Substitutions in a minibinder against a muconolactone isomerase domain-containing protein

The surface that the binder covers is mostly helical and rich in alanine, with a proline in an adjoining loop and a scattering of polar and charged side chains. It belongs to a muconolactone isomerase domain-containing protein from a Myxococcales bacterium, and the sequence shown may be one domain of that protein. The binder is a helical miniprotein of 92 residues. All structures and binding outcomes here are computed, not measured.

Target sequence: MRFLVISRQKPGLNDTQKQGLYQAVTAFHTNPGAVKVEADYALADRSGSYSVVDVPDRATLDAKMAAFAPFVTTEVLEVMPAAQG

Starting binder: SVKADIVDNFMSIMGGKGVNEEAMKIFLKYVMKNFNDKSILKELKKIAEKQLKEFKKLEKEDKDLSKKEKDNLKMKIETLEAAIKVLEAELQ

The two are predicted to dock like this:
């Protein structure tokens, strides 16, 4: 299953909380498990990201994203390659 | 697995910077909303109780801790106590 994941930093994060977010991002990239990152774009103002991921199921994605919950809000949309025509 | 990933995330939060009761409560709320699986919550409670026991033992027995280390340990203990209360309420 393929998902678009839209993430935004919560407002008012202090420097310690931002370091916590960066640690969570690093931990994910070190061990993404069954989540295959196909695209990953940070917003130019660094307020969030848009990622496309391929996963076995939604629960696998939700479990991997749990560590981000204190730092970001997310929207998850199931997607497919654009049709021709 | 889902349970293994959630356990790893719990451990990452406890080992990371910015650990506090608010971050832990947000994490647990997320797990409860998205999984609705008491076996996951029971496992998290078991781990939290084990860690709490270990940290309380360290706080009591280690005379060489700096003030920063003691303050950090106290915050981790308080975070785990809050986590256990939240988990107990949901597992009721």
């Amino acid at each position: 299953m393929r998902f678009l994941v839209i993430s935004r930093q919560k407002p008012g994060l202090n420097d310690t909380q931002k370091q916590g977010l960066y640690q969570a991002v690093t931990a994910f990239h070190t061990n993404p498990g069954a989540v295959k990152v196909e695209a990953d774009y940070a917003l130019a103002d660094r307020s969030g990201s848009y990622s496309v991921v391929d996963v076995p199921d939604r629960a696998t994605l939700d479990a991997k994203m749990a560590a981000f919950a204190p730092f970001v809000t997310t929207e998850v949309l199931e997607v497919m390659p654009a049709a021709q025509g | 697995s889902v349970k293994a990933d959630i356990v790893d995330n719990f451990m990452s939060i406890m080992g990371g910077k910015g650990v506090n009761e608010e971050a832990m409560k947000i994490f647990l709320k997320y797990v409860m909303k998205n999984f609705n699986d008491k076996s996951i919550l029971k496992e998290l409670k078991k781990i939290a109780e084990k860690q709490l026991k270990e940290f309380k033992k360290l706080e009591k027995e280690d005379k060489d801790l700096s003030k920063k280390e003691k303050d950090n340990l106290k915050m981790k203990i308080e975070t785990l106590e809050a986590a256990i209360k939240v988990l107990e309420a949901e597992l009721q």

In the starting model, the binder's first two helices and the loop after them lie along the target from Ala59 to Pro70, while the loop between them reaches target Gln19 and Gln23. Each step is made on the current lead, initially this starting design, and is compared with it.

1. Gain, loss or no change from D8E+N9Q+I26E? Prediction: a gain. Binder Asp8 only grazes target Asn31, whereas the longer Glu8 hydrogen-bonds to it and forms a salt bridge with target Lys64. Also on the first helix, Gln9 moves the hydrogen bond of Asn9 from the backbone of target Ala63 to that of Ala67, and adds target Lys64 to its packing against Ala66 and Ala67. On the second helix, Glu26 trades isoleucine's contacts with target Ala69 and Pro70 for a salt bridge with target Lys10. Pairing acids with these lysines plausibly helps, though no substitution can be credited separately. This variant becomes the current lead.

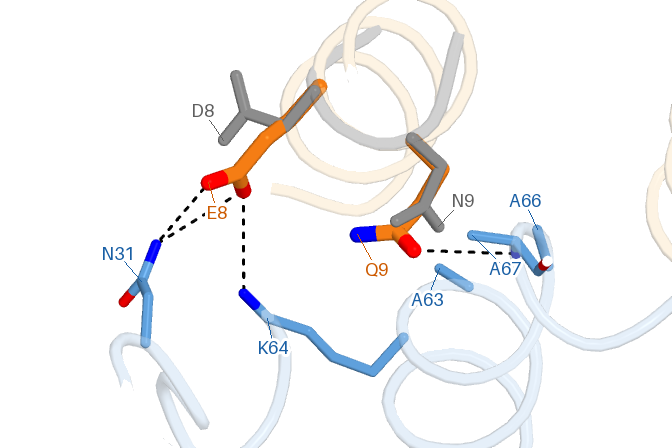
N9Q and D8E near target Asn31, Ala63, Lys64, Ala66 and Ala67, with old side chains in gray, new ones in orange and target residues in blue. Dashes in these pictures mark polar contacts in a single prediction; the text follows the consensus of the predictions, so the two can differ.

2. Would V2I count as an affinity-maturing change? Prediction: no, affinity stays about flat. At the start of the binder's first helix, Val2 rests on target Ala59, and Ile2 reaches target Ala63 as well. The extra carbon fits, but apparently buries too little to matter alone. The current lead keeps valine.

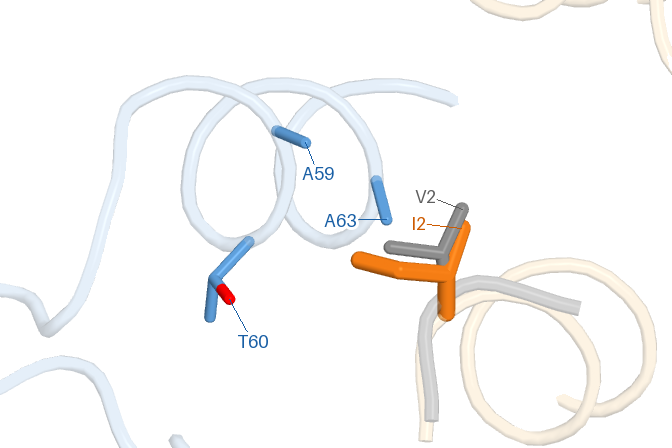
V2I beside target Ala59, Thr60 and Ala63.

3. If we make Y30L, do we lose affinity? Prediction: yes, affinity falls sharply. Tyr30, on the binder's second helix, lies across target Asp62, Met65, Ala66 and Ala69 and hydrogen-bonds to the Asp62 backbone. With leucine, the complex cannot be modelled reliably. Leucine has neither the broad ring nor the hydroxyl, which suggests that being hydrophobic is not enough here. Tyrosine stays.

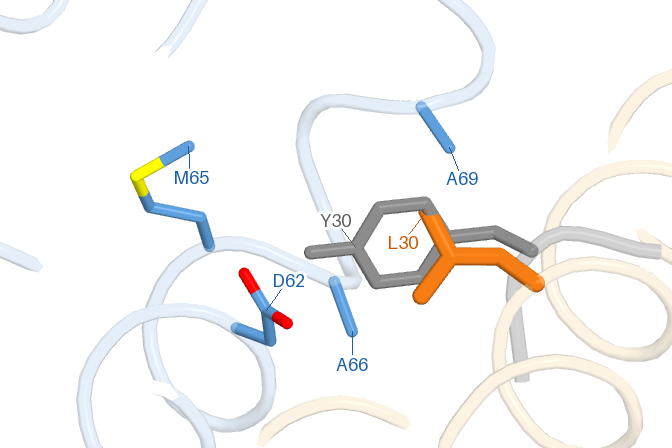
Y30L with target Asp62, Met65, Ala66 and Ala69.

4. Should E8Y+K17E+F27L be labelled gain, loss or neutral for binding? Prediction: a large loss. No trustworthy pose emerges, so we can only reason from the old contacts. Binder Tyr8 lacks the charge that pairs with target Lys64, Glu17 reverses the charge of a loop residue lying against target Gln19 and Gln23, and Leu27 removes the ring that covers target Ala66. Any of these could contribute, and none is kept.

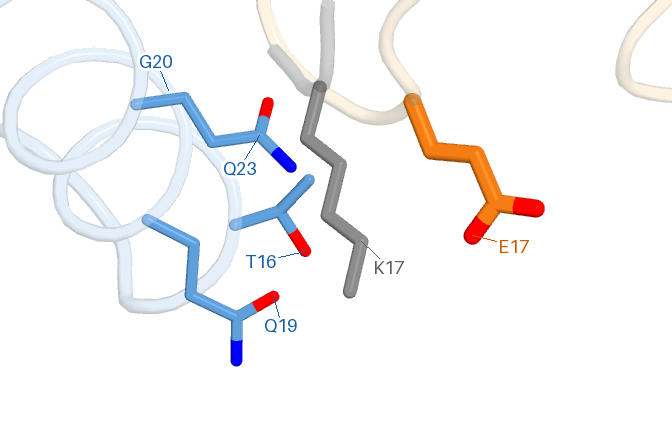
K17E laid onto the earlier design's pose, near target Thr16, Gln19, Gly20 and Gln23.

5. With Q9R+E26R+F35M, would the binder hold the target more firmly? Prediction: no, far less firmly. The variant has no dependable placement. Binder Arg26 replaces the acidic partner of target Lys10, and Arg9 would sit beside target Lys64, so charge repulsion is a reasonable suspect. In the loop after the second helix, Met35 also gives up the ring that rests on target Ala59, Asp62 and Ala63. The current lead stands.

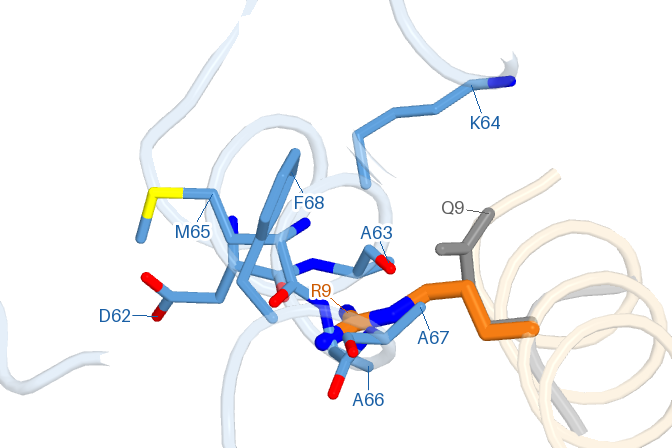
Q9R laid onto the earlier design's pose, beside target Asp62 through Phe68.

6. Does K17R bring a gain, a loss or no change? Prediction: essentially no change. Like lysine, binder Arg17 lies against target Gln19 and Gln23 and hydrogen-bonds to Gln23 through its own backbone. It adds a hydrogen bond to target Gln19, which may earn little because water competes for such polar groups. The substitution is not carried forward.

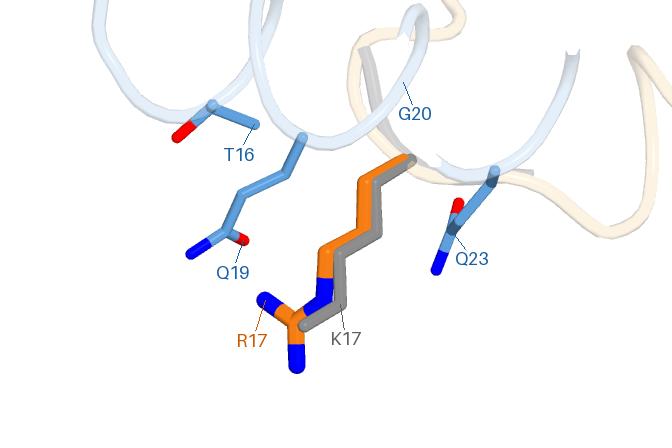
K17R with target Thr16, Gln19, Gly20 and Gln23.

7. Would I6M+E8K+F27Y mature affinity? Prediction: no, it erodes affinity severely. The bound arrangement becomes uncertain. Binder Lys8 puts a positive charge where glutamate pairs with target Lys64. Binder Ile6 and Phe27 sit on target Ala63 and Ala66, respectively, and a more flexible chain or an added hydroxyl may suit those small nonpolar residues less well. The effects cannot be separated, and all three substitutions are dropped.

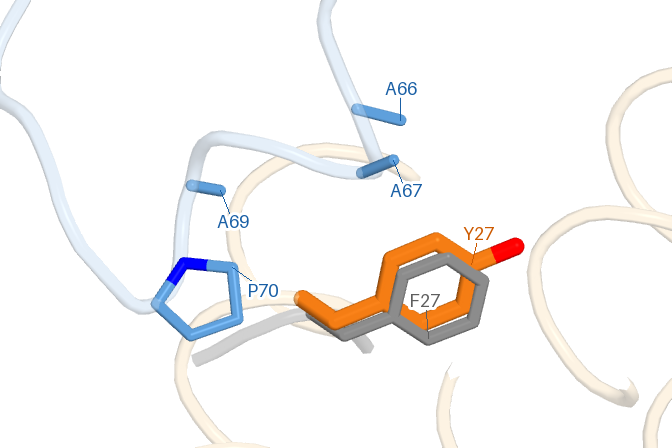
F27Y near target Ala66, Ala67, Ala69 and Pro70.

8. Do we lose affinity by making S12T? Prediction: no, we gain it. Ser12, on the binder's first helix, only brushes target Ala27, while Thr12 settles against target Ala24 and Ala67. Threonine keeps the hydroxyl and adds a methyl group, which probably fills a small gap between these alanines. Because the substitution comes alone, the gain can be assigned to it, and Thr12 joins the current lead.

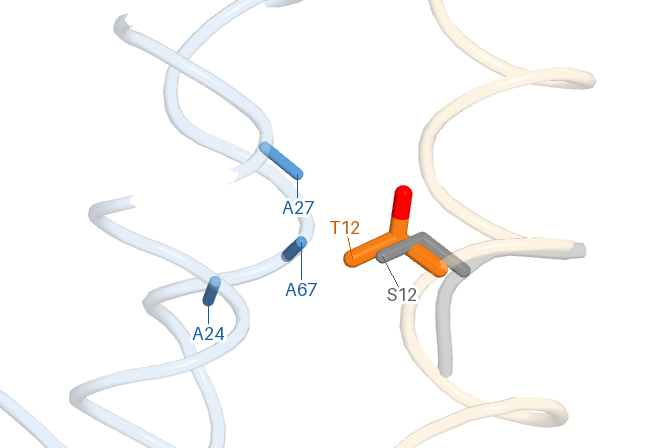
S12T among target Ala24, Ala27 and Ala67.

9. Is T12M+K17H+F27Y+Y30K a gain, a loss or neutral for binding? Prediction: a large loss. The model gives no reliable new contacts. Binder Lys30 removes the tyrosine ring and hydroxyl, already a costly change in step 3. Binder Met12 may also be too long for the space by target Ala24 and Ala67, and the parts played by His17 and Tyr27 are unknown. The current lead is unchanged.

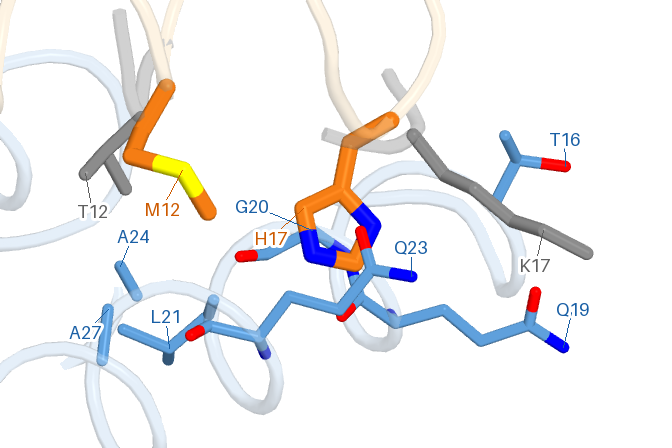
K17H and T12M laid onto the earlier design's pose, near target Gln19, Gly20, Gln23, Ala24 and Ala27.

10. Would D5V give the binder a firmer hold? Prediction: no, it holds about as firmly as before. On the binder's first helix, Asp5 forms a salt bridge with target Lys64. Val5 gives that up but packs against both target Ala63 and Lys64, so nonpolar contact seems to offset the lost charge pair. The current lead keeps aspartate.

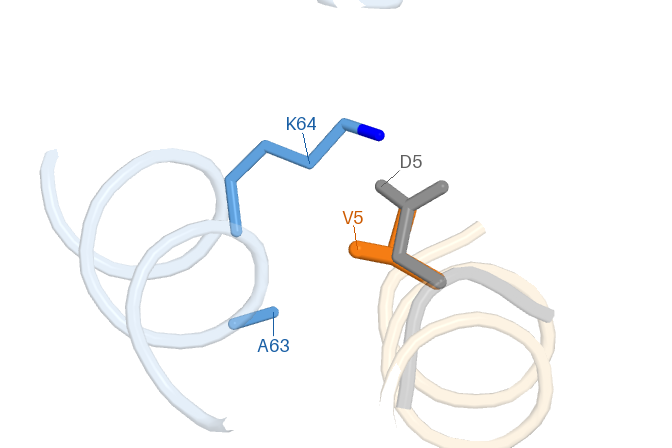
D5V beside target Ala63 and Lys64.

11. Gain, loss or no change from V2I+D5I+K17P+N72I? Prediction: a gain. Binder Ile2 and Ile5 each add contact with target Ala63, at the cost of the Asp5 salt bridge. Binder Pro17 loses the backbone hydrogen bond to target Gln23 but lies against target Gly20 as well as Gln19 and Gln23, and it may stiffen the loop. Position 72, on the binder's fourth helix, has no lasting contact before or after, so contacts cannot explain any effect there. Since V2I and the similar D5V are each neutral alone, the benefit may come from proline or from small effects adding up. All four pass into the current lead.

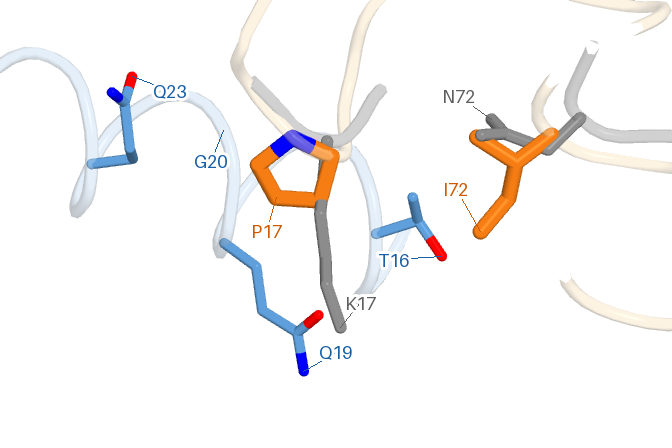
K17P and N72I, with target Thr16, Gln19, Gly20 and Gln23.

12. Is P17F+Y30A+F35H an affinity-maturing change? Prediction: no, it erodes affinity. Binder Ala30 scarcely reaches target Ala69 and loses the tyrosine's other contacts. Binder Phe17 regains the backbone hydrogen bond to target Gln23 but leaves Gly20. Binder His35 keeps the packing partners of phenylalanine and adds a hydrogen bond to the backbone of target Ala63, while binder Asn34 now touches target Asp62. These additions apparently fail to cover the losses, and the variant is set aside.

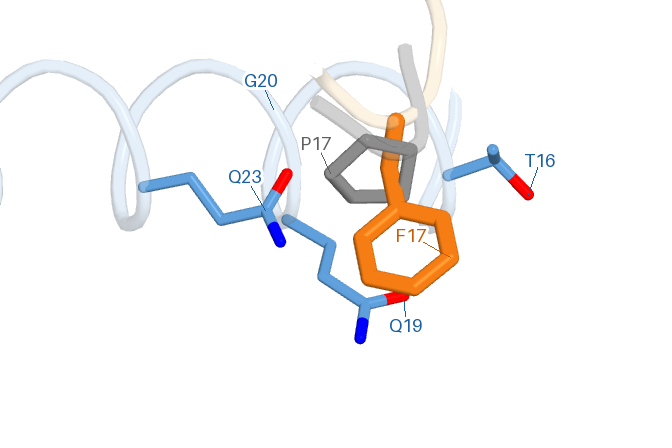
P17F near target Thr16, Gln19, Gly20 and Gln23.

13. If we make Y30V, does affinity drop? Prediction: yes, it falls. Binder Val30 still touches target Ala66 and Ala69, but no longer reaches Met65 or Asp62, and binder Glu26 loses a contact it has acquired with target Pro70. The shorter reach and missing hydrogen bond probably account for the loss. The contacts do not explain why leucine, on an earlier lead, costs more than valine does here. Tyr30 is retained.

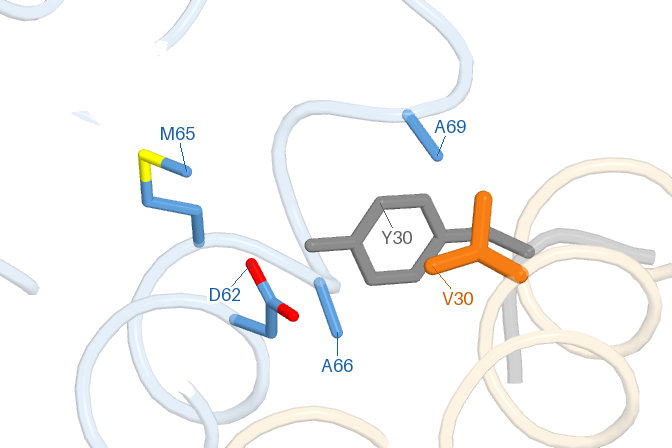
Y30V with target Asp62, Met65, Ala66 and Ala69.

14. Which label fits I5V+P17G+F35L: gain, loss or neutral? Prediction: a large loss. Binder Val5 keeps the same partners as isoleucine. Binder Gly17 makes a backbone hydrogen bond to target Gln23 but loses all of proline's packing, and Leu35 retains target Ala63 while losing Ala59 and Asp62. Thinner packing from both loops, perhaps with added flexibility from glycine, is the likely cause. Nothing is carried forward.

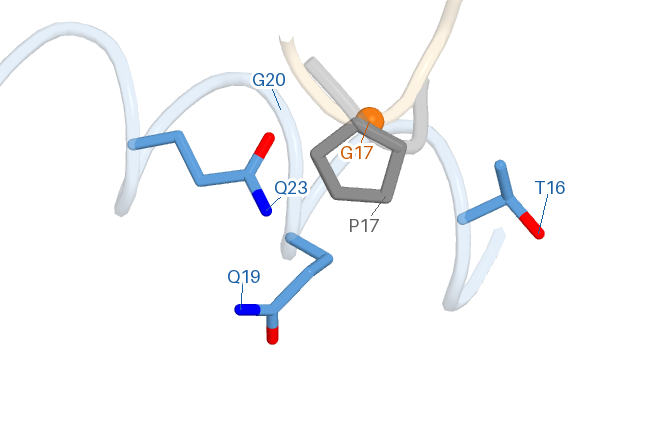
P17G beside target Thr16, Gln19, Gly20 and Gln23.

15. With I6W+E8R+Q9R+N20H, would the binder grip the target more firmly? Prediction: no, much less firmly. No convincing complex is found. Binder Arg8 and Arg9 would crowd positive charge around target Lys64 while removing its salt bridge, and Trp6 may be too bulky against target Ala63. Binder Asn20 is a loop residue with no steady contact to lose. The current lead stays as it is.

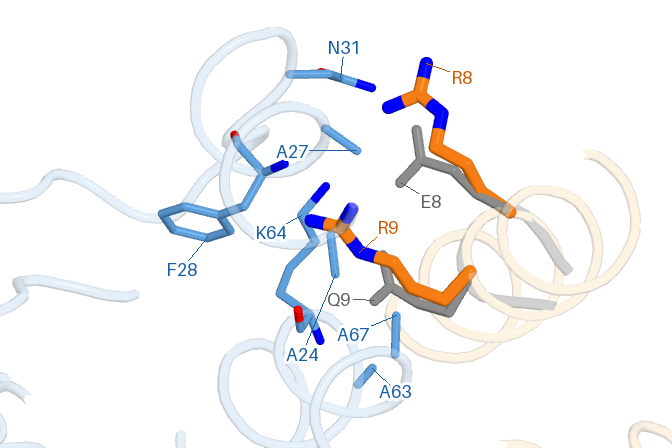
Q9R and E8R laid onto the earlier design's pose, near target Ala27, Phe28, Asn31, Lys64 and Ala67.

16. Does I2M+Q9N+E26D+F27L give a gain, a loss or no change? Prediction: a large loss. The binder's position is too uncertain to read new contacts. Binder Asn9 and Asp26 are each a carbon shorter and may fall short of the target's Ala67 backbone and Lys10, respectively. Binder Leu27 removes the ring over target Ala66, and Met2 changes the shape facing target Ala59 and Ala63. The starting design docks with Asn9, so that reversion is unlikely to be the whole explanation. None is kept.

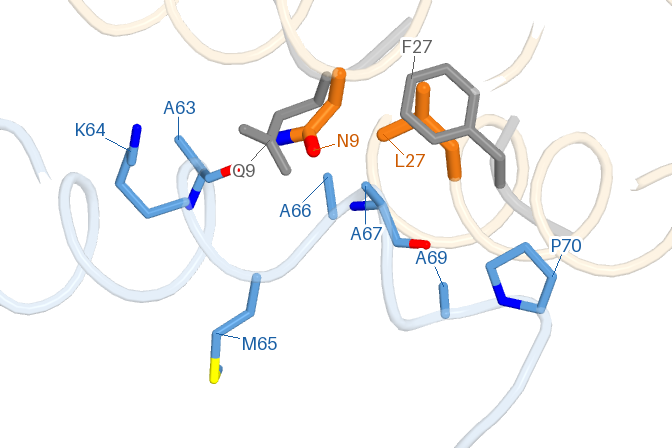
Q9N and F27L laid onto the earlier design's pose, near target Ala63, Lys64, Ala66, Ala67 and Pro70.

The best design overall is the lead from step 11, which carries V2I+D5I+D8E+N9Q+S12T+K17P+I26E+N72I. It is predicted to bind far better than the starting design, and its interface is modelled with confidence.

Final binder: SIKAIIVEQFMTIMGGPGVNEEAMKEFLKYVMKNFNDKSILKELKKIAEKQLKEFKKLEKEDKDLSKKEKDILKMKIETLEAAIKVLEAELQ

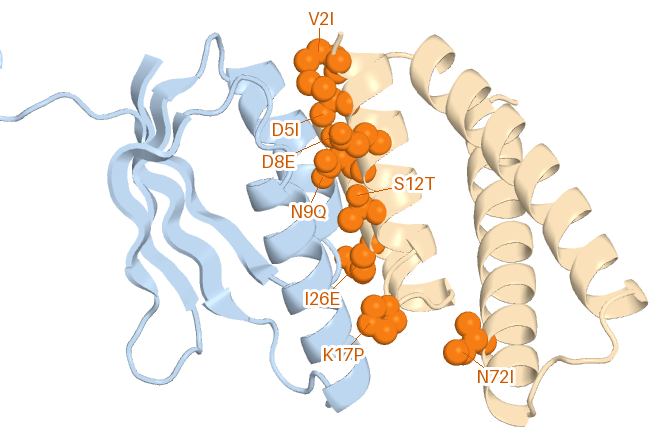
The whole final complex, with the target in pale blue, the binder in pale orange and the side chains that differ from the start as orange spheres.

The predictions favor a binder that covers this target's alanines with closely fitting side chains. The clearest evidence is for binder Tyr30, which spans target Asp62 to Ala69 and hydrogen-bonds to the backbone, and for binder Thr12, against target Ala24 and Ala67. Binder Ile6, Phe27 and Phe35 supply further nonpolar cover and Pro17 packs beside target Gly20, although these residues are tested only in combinations. Binder positions 2 and 5 accept branched nonpolar side chains.

Around this packing, the favored designs place binder Glu8 and Glu26 opposite target Lys64 and Lys10, with binder Gln9 reaching the backbone of target Ala67. The predictions argue against smaller side chains at binder position 30. Less directly, since these changes come in groups, they also disfavor positive charge at positions 8, 9 and 26, glycine at 17, and replacing the phenylalanines at 27 and 35.